Side-chain swaps in a minibinder against an Alcaligenaceae antitoxin-like protein

The target was the antitoxin Xre/MbcA/ParS-like toxin-binding domain-containing protein from Alcaligenaceae.

Target sequence: MNEQDRGKVLRGCLDKRMLATLGTAYPAQGRQYTHLTPRIVAALGEIQSLSQIELPLLPTEDLGTLDRTDVTALYRMLRTVYLAELVFGDACRARDWLCAPKRRLRGRVPLLIAGHLEHAHRLEHWLMEIDEGCRL

Starting minibinder: MKIDVKGLSPKEIKKIFFEALKFVLSYFRSYAQGDDSPKVDREELDYYLELVKELAKYTKDEKLKKWLKFILLFLEFIKEVVDEKES

Backbone model:
């Protein structure tokens, strides 16, 4: 399997896991994503690499303090964590990578920047490079 | 810790949780921008750390307690990052 085929499979697995978690595709410009916040936060709590805390769904009536930027950051963070887990195949190694400062990021910690659009793209690209290197 | 959390209603506890979550996300946004120290100061971080720890200890609602423990993990992680930068 060449690099392009492998990257395609990995993104397909990521998209499938995101869909399973959210029950729908994340709307690109819709206002429906605020109702997805309980699923996103619960998923972050249940992630084996982060906490493994089973979280009940948040009451939707209390979500008014989170704005669209907040929810989008949570979504990007979730996506990055799922990708790291897929790439490393092991929750402990994914956590170690996500939570350690990186010279490539000027000492910044991947988990803490994963909610920012440009950094999320850089981290995704980097994780795909790591996946390729693990096959060598 | 001078924060008295006994007697807070579940509604008040949920409000505090979302305030803490918004603080965490605001810190992440500042941290991701990279050039300046985060706008939130150490006193505010220590405030949420102590408040959430006390709430998690005394909250009777198990659902809310799990949410408080979750956000506490992020607050403690931020504190590790901030402490490392100051040393």
């Amino acid at each position: 399997m060449n690099e392009q085929d492998r990257g395609k499979v990995l993104r397909g697995c990521l998209d499938k896991r995101m869909l399973a978690t959210l029950g729908t595709a994340y709307p690109a410009q819709g206002r429906q994503y605020t109702h997805l916040t309980p699923r996103i936060v619960a998923a972050l709590g249940e992630i084996q690499s982060l906490s493994q805390i089973e979280l009940p769904l948040l009451p939707t009536e209390d979500l008014g303090t989170l704005d669209r930027t907040d929810v989008t950051a949570l979504y990007r963070m979730l996506r990055t964590v799922y990708l790291a887990e897929l790439v490393f195949g092991d929750a402990c190694r994914a956590r170690d990578w996500l939570c350690a400062p990186k010279r490539r990021l000027r000492g910044r910690v991947p988990l803490l920047i994963a909610g920012h659009l440009e950094h999320a793209h850089r981290l995704e690209h980097w994780l795909m490079e790591i996946d390729e290197g693990c096959r060598l | 810790m001078k924060i008295d959390v006994k007697g807070l209603s579940p509604k008040e506890i949920k409000k505090i949780f979302f305030e803490a979550l918004k603080f965490v996300l605001s810190y992440f946004r500042s941290y991701a921008q990279g050039d300046d120290s985060p706008k939130v100061d150490r006193e505010e971080l220590d405030y949420y750390l102590e408040l959430v720890k006390e709430l998690a200890k005394y909250t009777k609602d198990e659902k809310l307690k799990k949410w408080l423990k979750f956000i506490l993990l992020f607050l403690e992680f931020i504190k590790e990052v901030v402490d490392e930068k100051e040393s």

All structures and binding effects here were computed, and none was tested by experiment.

The first mutant combined F70→M and F77→Y in the binder's third helix, and its predicted affinity was lower than that of the starting template. F70 had lain against target V41, L44, G45 and L55, whereas methionine reached only L44. Tyrosine at 77 kept target C99 and L112 but lost V109. The thinner packing at 70 seemed the likelier cause, although the swaps were not separated.

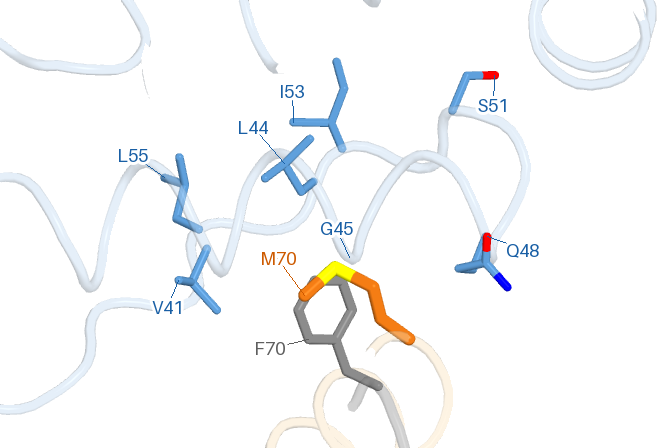
The binder's F70→M swap, with the old side chain gray, the new one orange, and target residues including V41, L44, G45 and L55 blue. Here and below, any dashes link polar atoms that lie close in one sampled model; the description keeps to bonds found in a majority of the models.

Together, L21→M, L25→N and F74→M were predicted to impair binding severely. In the template, L21 and L25 of the first helix covered target L66, D70 and L74, while F74 in the third met the target's M77. The mutant could not be placed reliably, so its contacts were unknown, but burying a polar asparagine where leucine had been may have been costly.

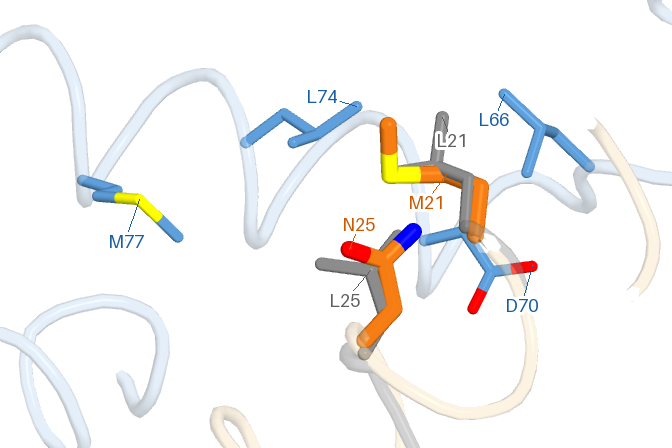
L25→N and L21→M, overlaid on the template's pose beside target L66, D70, L74 and M77.

With F28→G and W67→H, the predicted effect was negative. Glycine removed the first-helix ring that had rested on target M77 and L112. Histidine touched target V41, A42 and L55, but gave up the tryptophan's packing along P56, L57 and L58 and its hydrogen bond to the P56 backbone. Either loss could have accounted for the result.

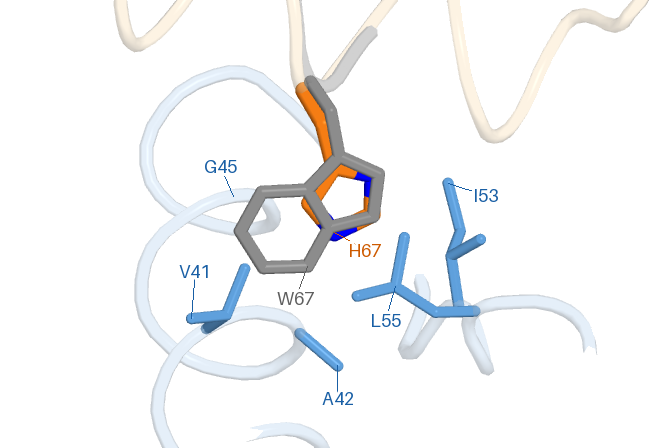
W67→H near target V41, A42 and L55, with the template superimposed on the mutant's pose.

The pair L25→Q and K69→R was far inferior by the score. Binder K69 had only grazed target I53, whereas L25 had been seated against target D70 and L74. No dependable model of the complex emerged, but the old contacts pointed toward the polar glutamine as the more damaging swap.

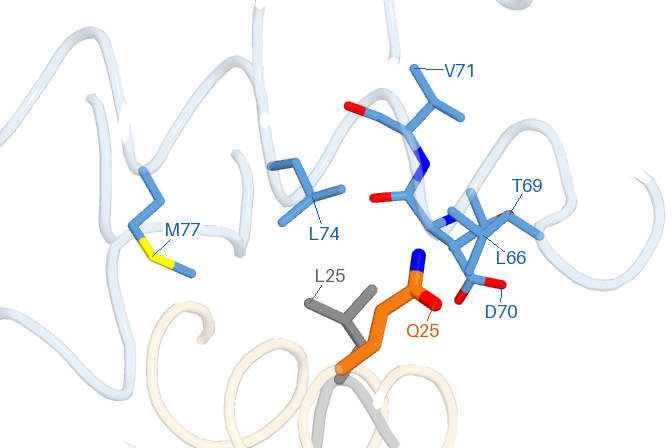
L25→Q, placed in the template's pose among target L66, D70, L74 and M77.

F28→R and Y31→P, both in the first helix, were predicted to destabilize the complex greatly. Binder F28 had occupied a nonpolar patch, and Y31 had leaned on target R108, L112 and I113 while hydrogen bonding to the V109 backbone. The new pose was uncertain. Arginine's charge probably suited that patch poorly, and proline, besides removing the tyrosine's ring and hydroxyl, tends to disrupt helices.

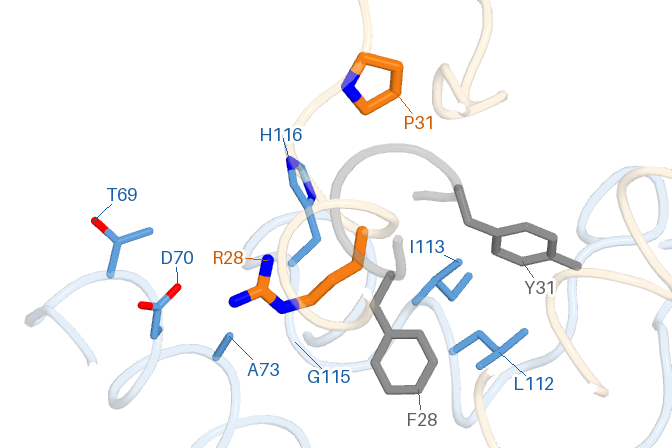
F28→R and Y31→P, shown with target residues including D70, L112, I113 and H116.

K63→A and F77→M, both in the third helix, were predicted to stabilize the complex. Alanine still met target P56, so that contact did not need the long lysine. Methionine kept target L112 and exchanged C99 and V109 for L111; perhaps a flexible chain settled against the two leucines more easily than a rigid ring. Neither swap could be credited alone, and both entered the template.

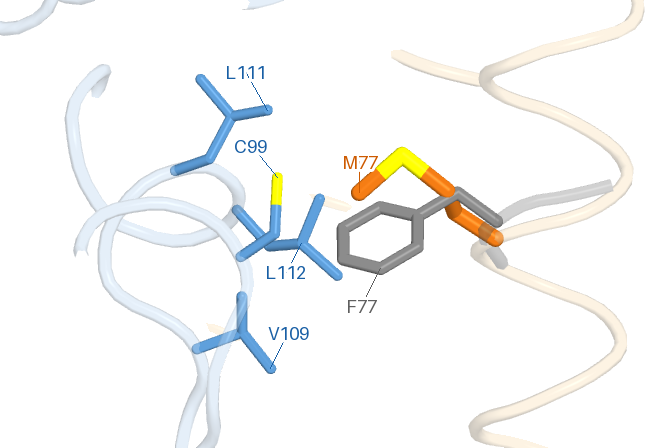
F77→M beside target C99, V109, L111 and L112.

Predicted affinity was lower after F28→G, K66→A and K69→N. Glycine merely brushed target L112 and I113, where phenylalanine had pressed against the target's M77 and L112. Alanine at 66 traded packing on target I53 for glancing contacts along that loop, and position 69 contributed little in either form. This second setback involving F28→G suggested that the ring mattered.

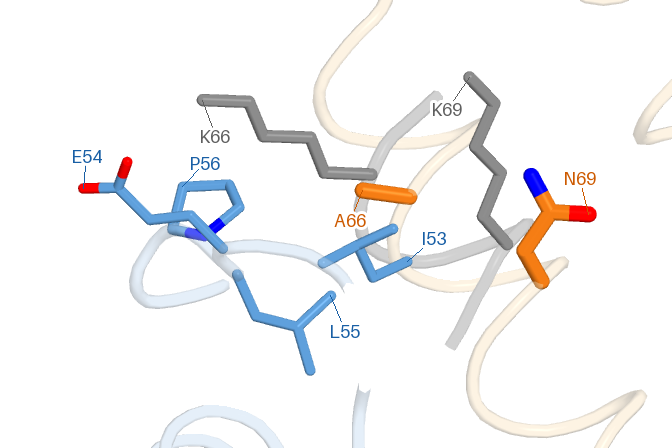
K66→A and K69→N next to target I53, E54, L55 and P56.

The mutant carrying F18→V, D36→K and I78→V was superior by the score and became the template. In the first helix, F18 had spread over target L58, D62, T65 and L66, while valine confined itself to L63 and L66. Binder K14 gained a salt bridge to target D62, possibly because the ring had made way, and the backbone of binder G34 bonded to target R108, though binder K22 lost its bridge to target D67. Positions 36 and 78 had no steady target contact, so any contribution from them went unexplained.

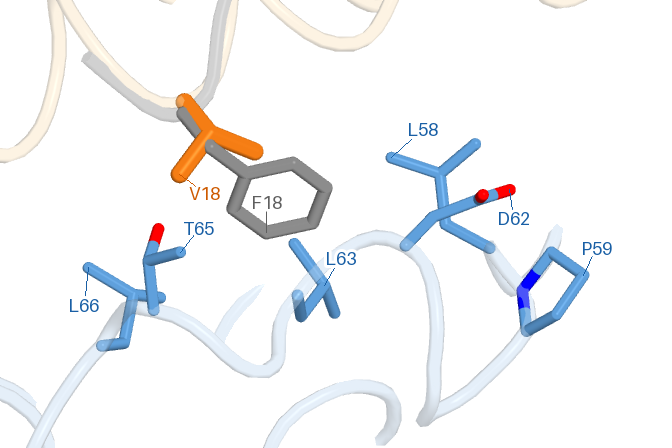
F18→V among target L58, D62, L63, T65 and L66.

For W67→Y with L73→S, the predicted effect was positive, and both third-helix swaps were carried forward. Tyrosine preserved the hydrogen bond to the target's P56 backbone and the packing on L55 and L58, and added V41 and A42. Serine let go of target S51 and scarcely reached Q48. Binder F17 also settled onto target V41, so the smaller ring may have allowed a closer fit while still supplying a hydrogen-bond donor.

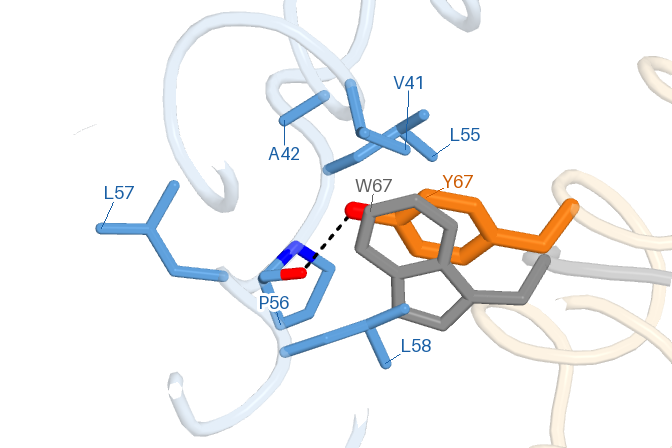
W67→Y with target V41, A42 and the stretch from L55 to L58.

Combining K14→P with L25→Q gave a much lower predicted affinity. Proline, in the first helix, lost the salt bridge to target D62 and the packing on L58. Glutamine stayed against target L74 and even hydrogen bonded to the D70 backbone, but binder F70, F74 and M77 each shed a contact. The new bond apparently could not offset those losses and the cost of burying an amide.

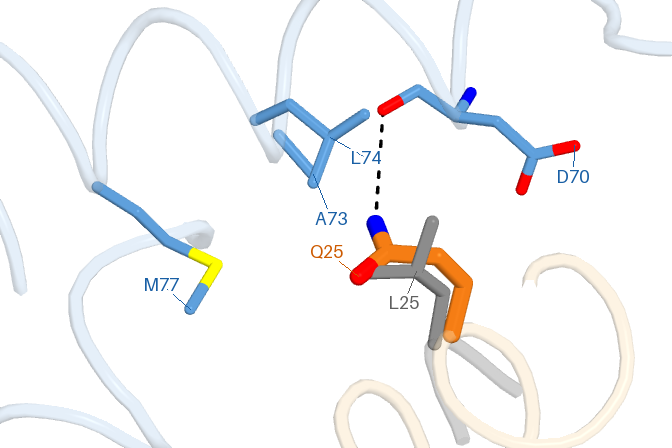
L25→Q facing target D70, A73, L74 and M77.

The swaps K14→R, K22→V and Y31→D had a strongly negative predicted effect. Arginine reproduced the lysine's contacts with target L58 and D62, making it the least likely culprit. Valine kept target L66 but lost the salt bridge to D70 and the hydrogen bond to the T65 backbone. Aspartate retained none of the tyrosine's contacts, and neighboring binder A32 lost target I113 and H119, suggesting that this end of the helix had loosened.

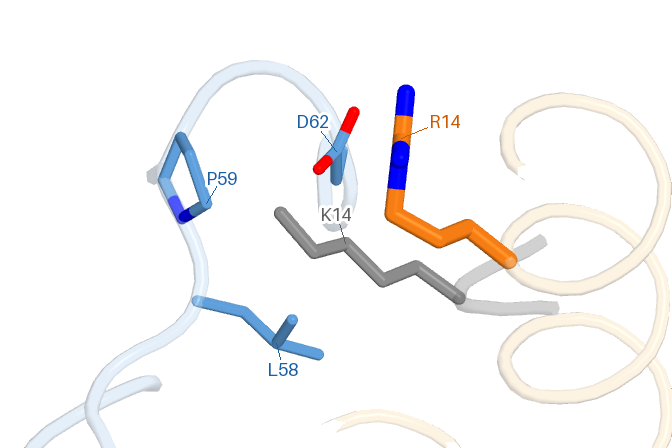
K14→R alongside target L58, P59 and D62.

A mutant with G34→M, Y67→F and F70→L was far inferior by the score. Phenylalanine at 67 still lay on target V41, A42 and L58, but without a hydroxyl it could not bond to the P56 backbone. Leucine kept the partners of binder F70, and M34, in a loop, made a backbone hydrogen bond to target R108. Binder K14 and K22 both lost their salt bridges. The missing polar links offered a plausible explanation, though no single swap could be blamed.

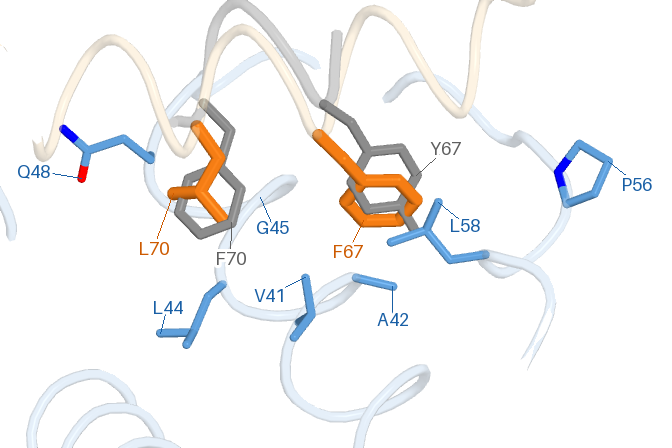
Y67→F and F70→L, with target V41, A42, L44, Q48, P56 and L58.

K14→N together with L25→H was predicted to impair binding greatly. The mutant had no trustworthy pose from which to read contacts. Neutral asparagine could not have replaced the salt bridge to target D62, and histidine presumably suited the surface at target L74 as poorly as the earlier polar replacements for L25.

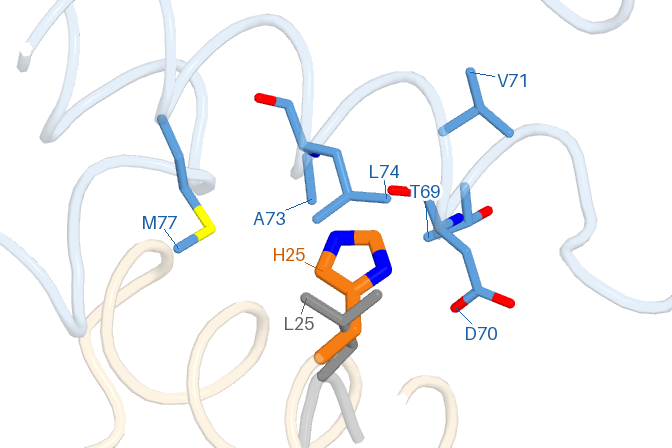
L25→H, superimposed on the template's pose near target D70, A73, L74 and M77.

Predicted affinity was much lower with Y67→V and V81→M. Valine only skimmed target V41, losing the tyrosine's broad packing and its bond to the P56 backbone. Farther along the third helix, M81 gained a firmer contact with target L112, but the binder's M77 lost both L111 and L112. The short valine probably could not span the gap between the target's helix and loop.

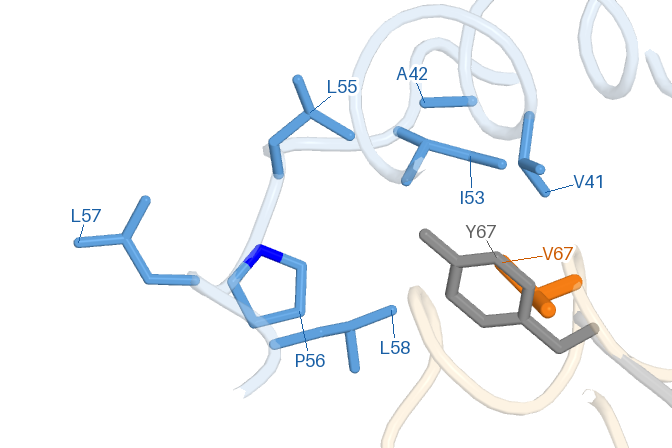
Y67→V with target V41, A42, L55, P56 and L58.

F74→N and M77→L left predicted affinity about the same, and the template was retained. Binder F74 had touched target Q48, M77 and L111, whereas asparagine simply hydrogen bonded to Q48. Leucine at 77 kept target L111 and L112 and added C99 and V109. Gains and losses may have canceled, or both positions may have been fairly tolerant.

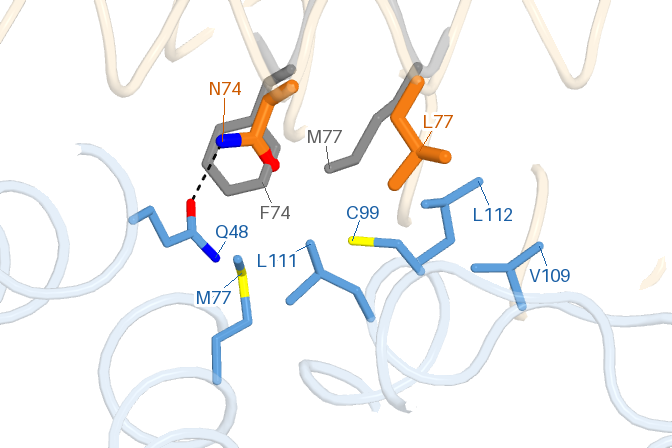
The binder's M77→L and F74→N swaps, with target Q48, M77, C99, V109, L111 and L112.

The combination of K22→R, F28→E and F70→V was predicted to destabilize the complex severely. Its placement was too uncertain to interpret. Glutamate introduced a charge where the template had faced target M77 and L112, and valine shortened the side chain that had reached target L44, G45 and Q48. Losing these two rings seemed more serious than exchanging one basic residue for another.

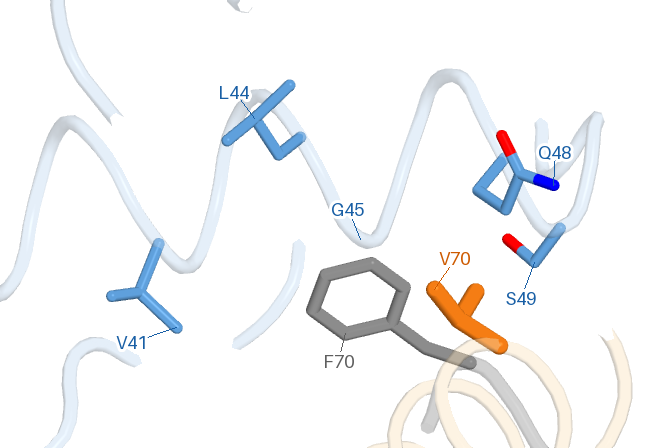
F70→V, laid over the template's pose beside target V41, L44, G45 and Q48.

When K22→R was paired with G34→A, the predicted effect was roughly neutral, and neither swap was kept. Arginine held on to target T65 and L66, including the backbone hydrogen bond, but lacked the salt bridge to D70. Alanine, like glycine, hardly touched target R108. That bridge therefore looked dispensable, and the previous mutant's trouble more likely came from positions 28 and 70.

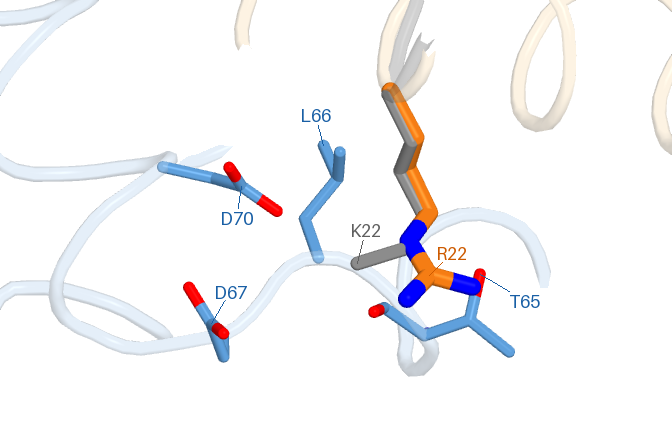
K22→R near target T65, L66, D67 and D70.

The mutant bearing L21→I, L25→F and K66→R was inferior by the score. Isoleucine kept target L66 but lost L74, while phenylalanine left target D70 to cover A73, L74 and M77. Arginine exchanged target S51 and L55 for packing on I53 and a bond to the E54 backbone. Binder K14, F17 and K22 each lost a contact as others formed, so the bulkier ring may have nudged the first helix, but the contacts gave no clear answer.

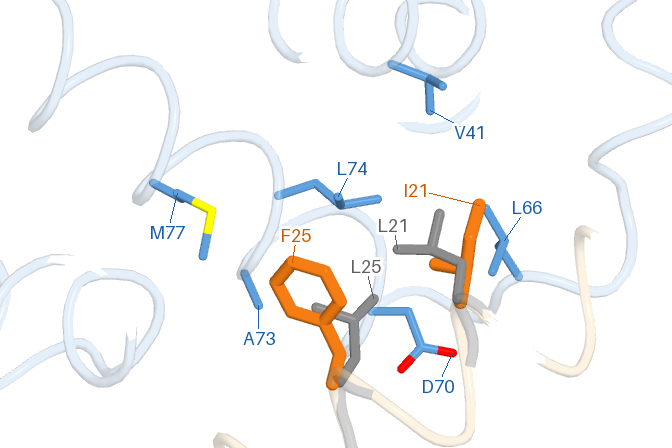
L25→F and L21→I among target L66, D70, A73, L74 and M77.

The best design overall carried F18→V, D36→K, K63→A, W67→Y, L73→S, F77→M and I78→V. Its predicted affinity was far higher than the starting design's, and its interface was modeled with confidence.

Final sequence: MKIDVKGLSPKEIKKIFVEALKFVLSYFRSYAQGDKSPKVDREELDYYLELVKELAKYTKDEALKKYLKFILSFLEMVKEVVDEKES

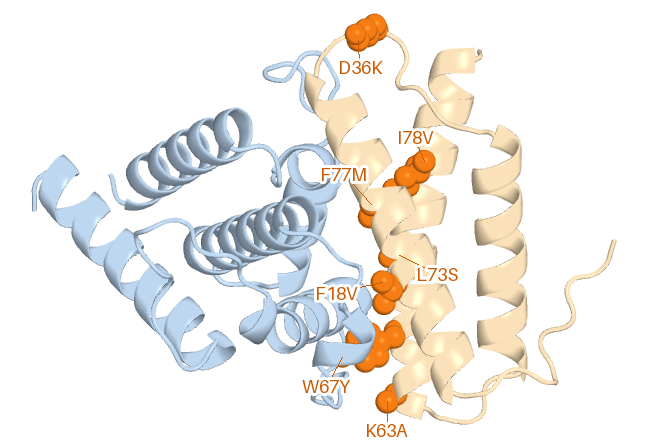
The whole final complex, with the target pale blue, the binder pale orange, and side chains that differ from the start as orange spheres.

For this target, the predictions favored two helices presenting a mostly nonpolar face, supported by hydrogen bonds to the backbone of target loops. Because swaps always came in groups, each position's preference remained an inference. On the first helix, the favored design placed F17 against target V41 and L58, and aliphatic V18, L21 and L25 along target L63, L66 and L74. Aromatic F28 and Y31 covered the region around target L112, with Y31 bonded to the target's V109 backbone. Basic K14, K22 and R29 faced target D62 and D70, although the bridge from 22 appeared optional.

On the third helix, the predictions favored a ring at 67 that could both pack and donate a hydrogen bond to target P56, with tyrosine faring best, and phenylalanine at 70 against target L44, G45 and Q48. Methionine or leucine at 77 suited target L111 and L112, small residues sufficed at 63 and 73, and position 74 tolerated asparagine alongside L77. The swaps to avoid were polar residues at 25, glycine or a charge at 28, proline or aspartate at 31, loss of the ring at 70, and anything at 67 that gave up the backbone hydrogen bond.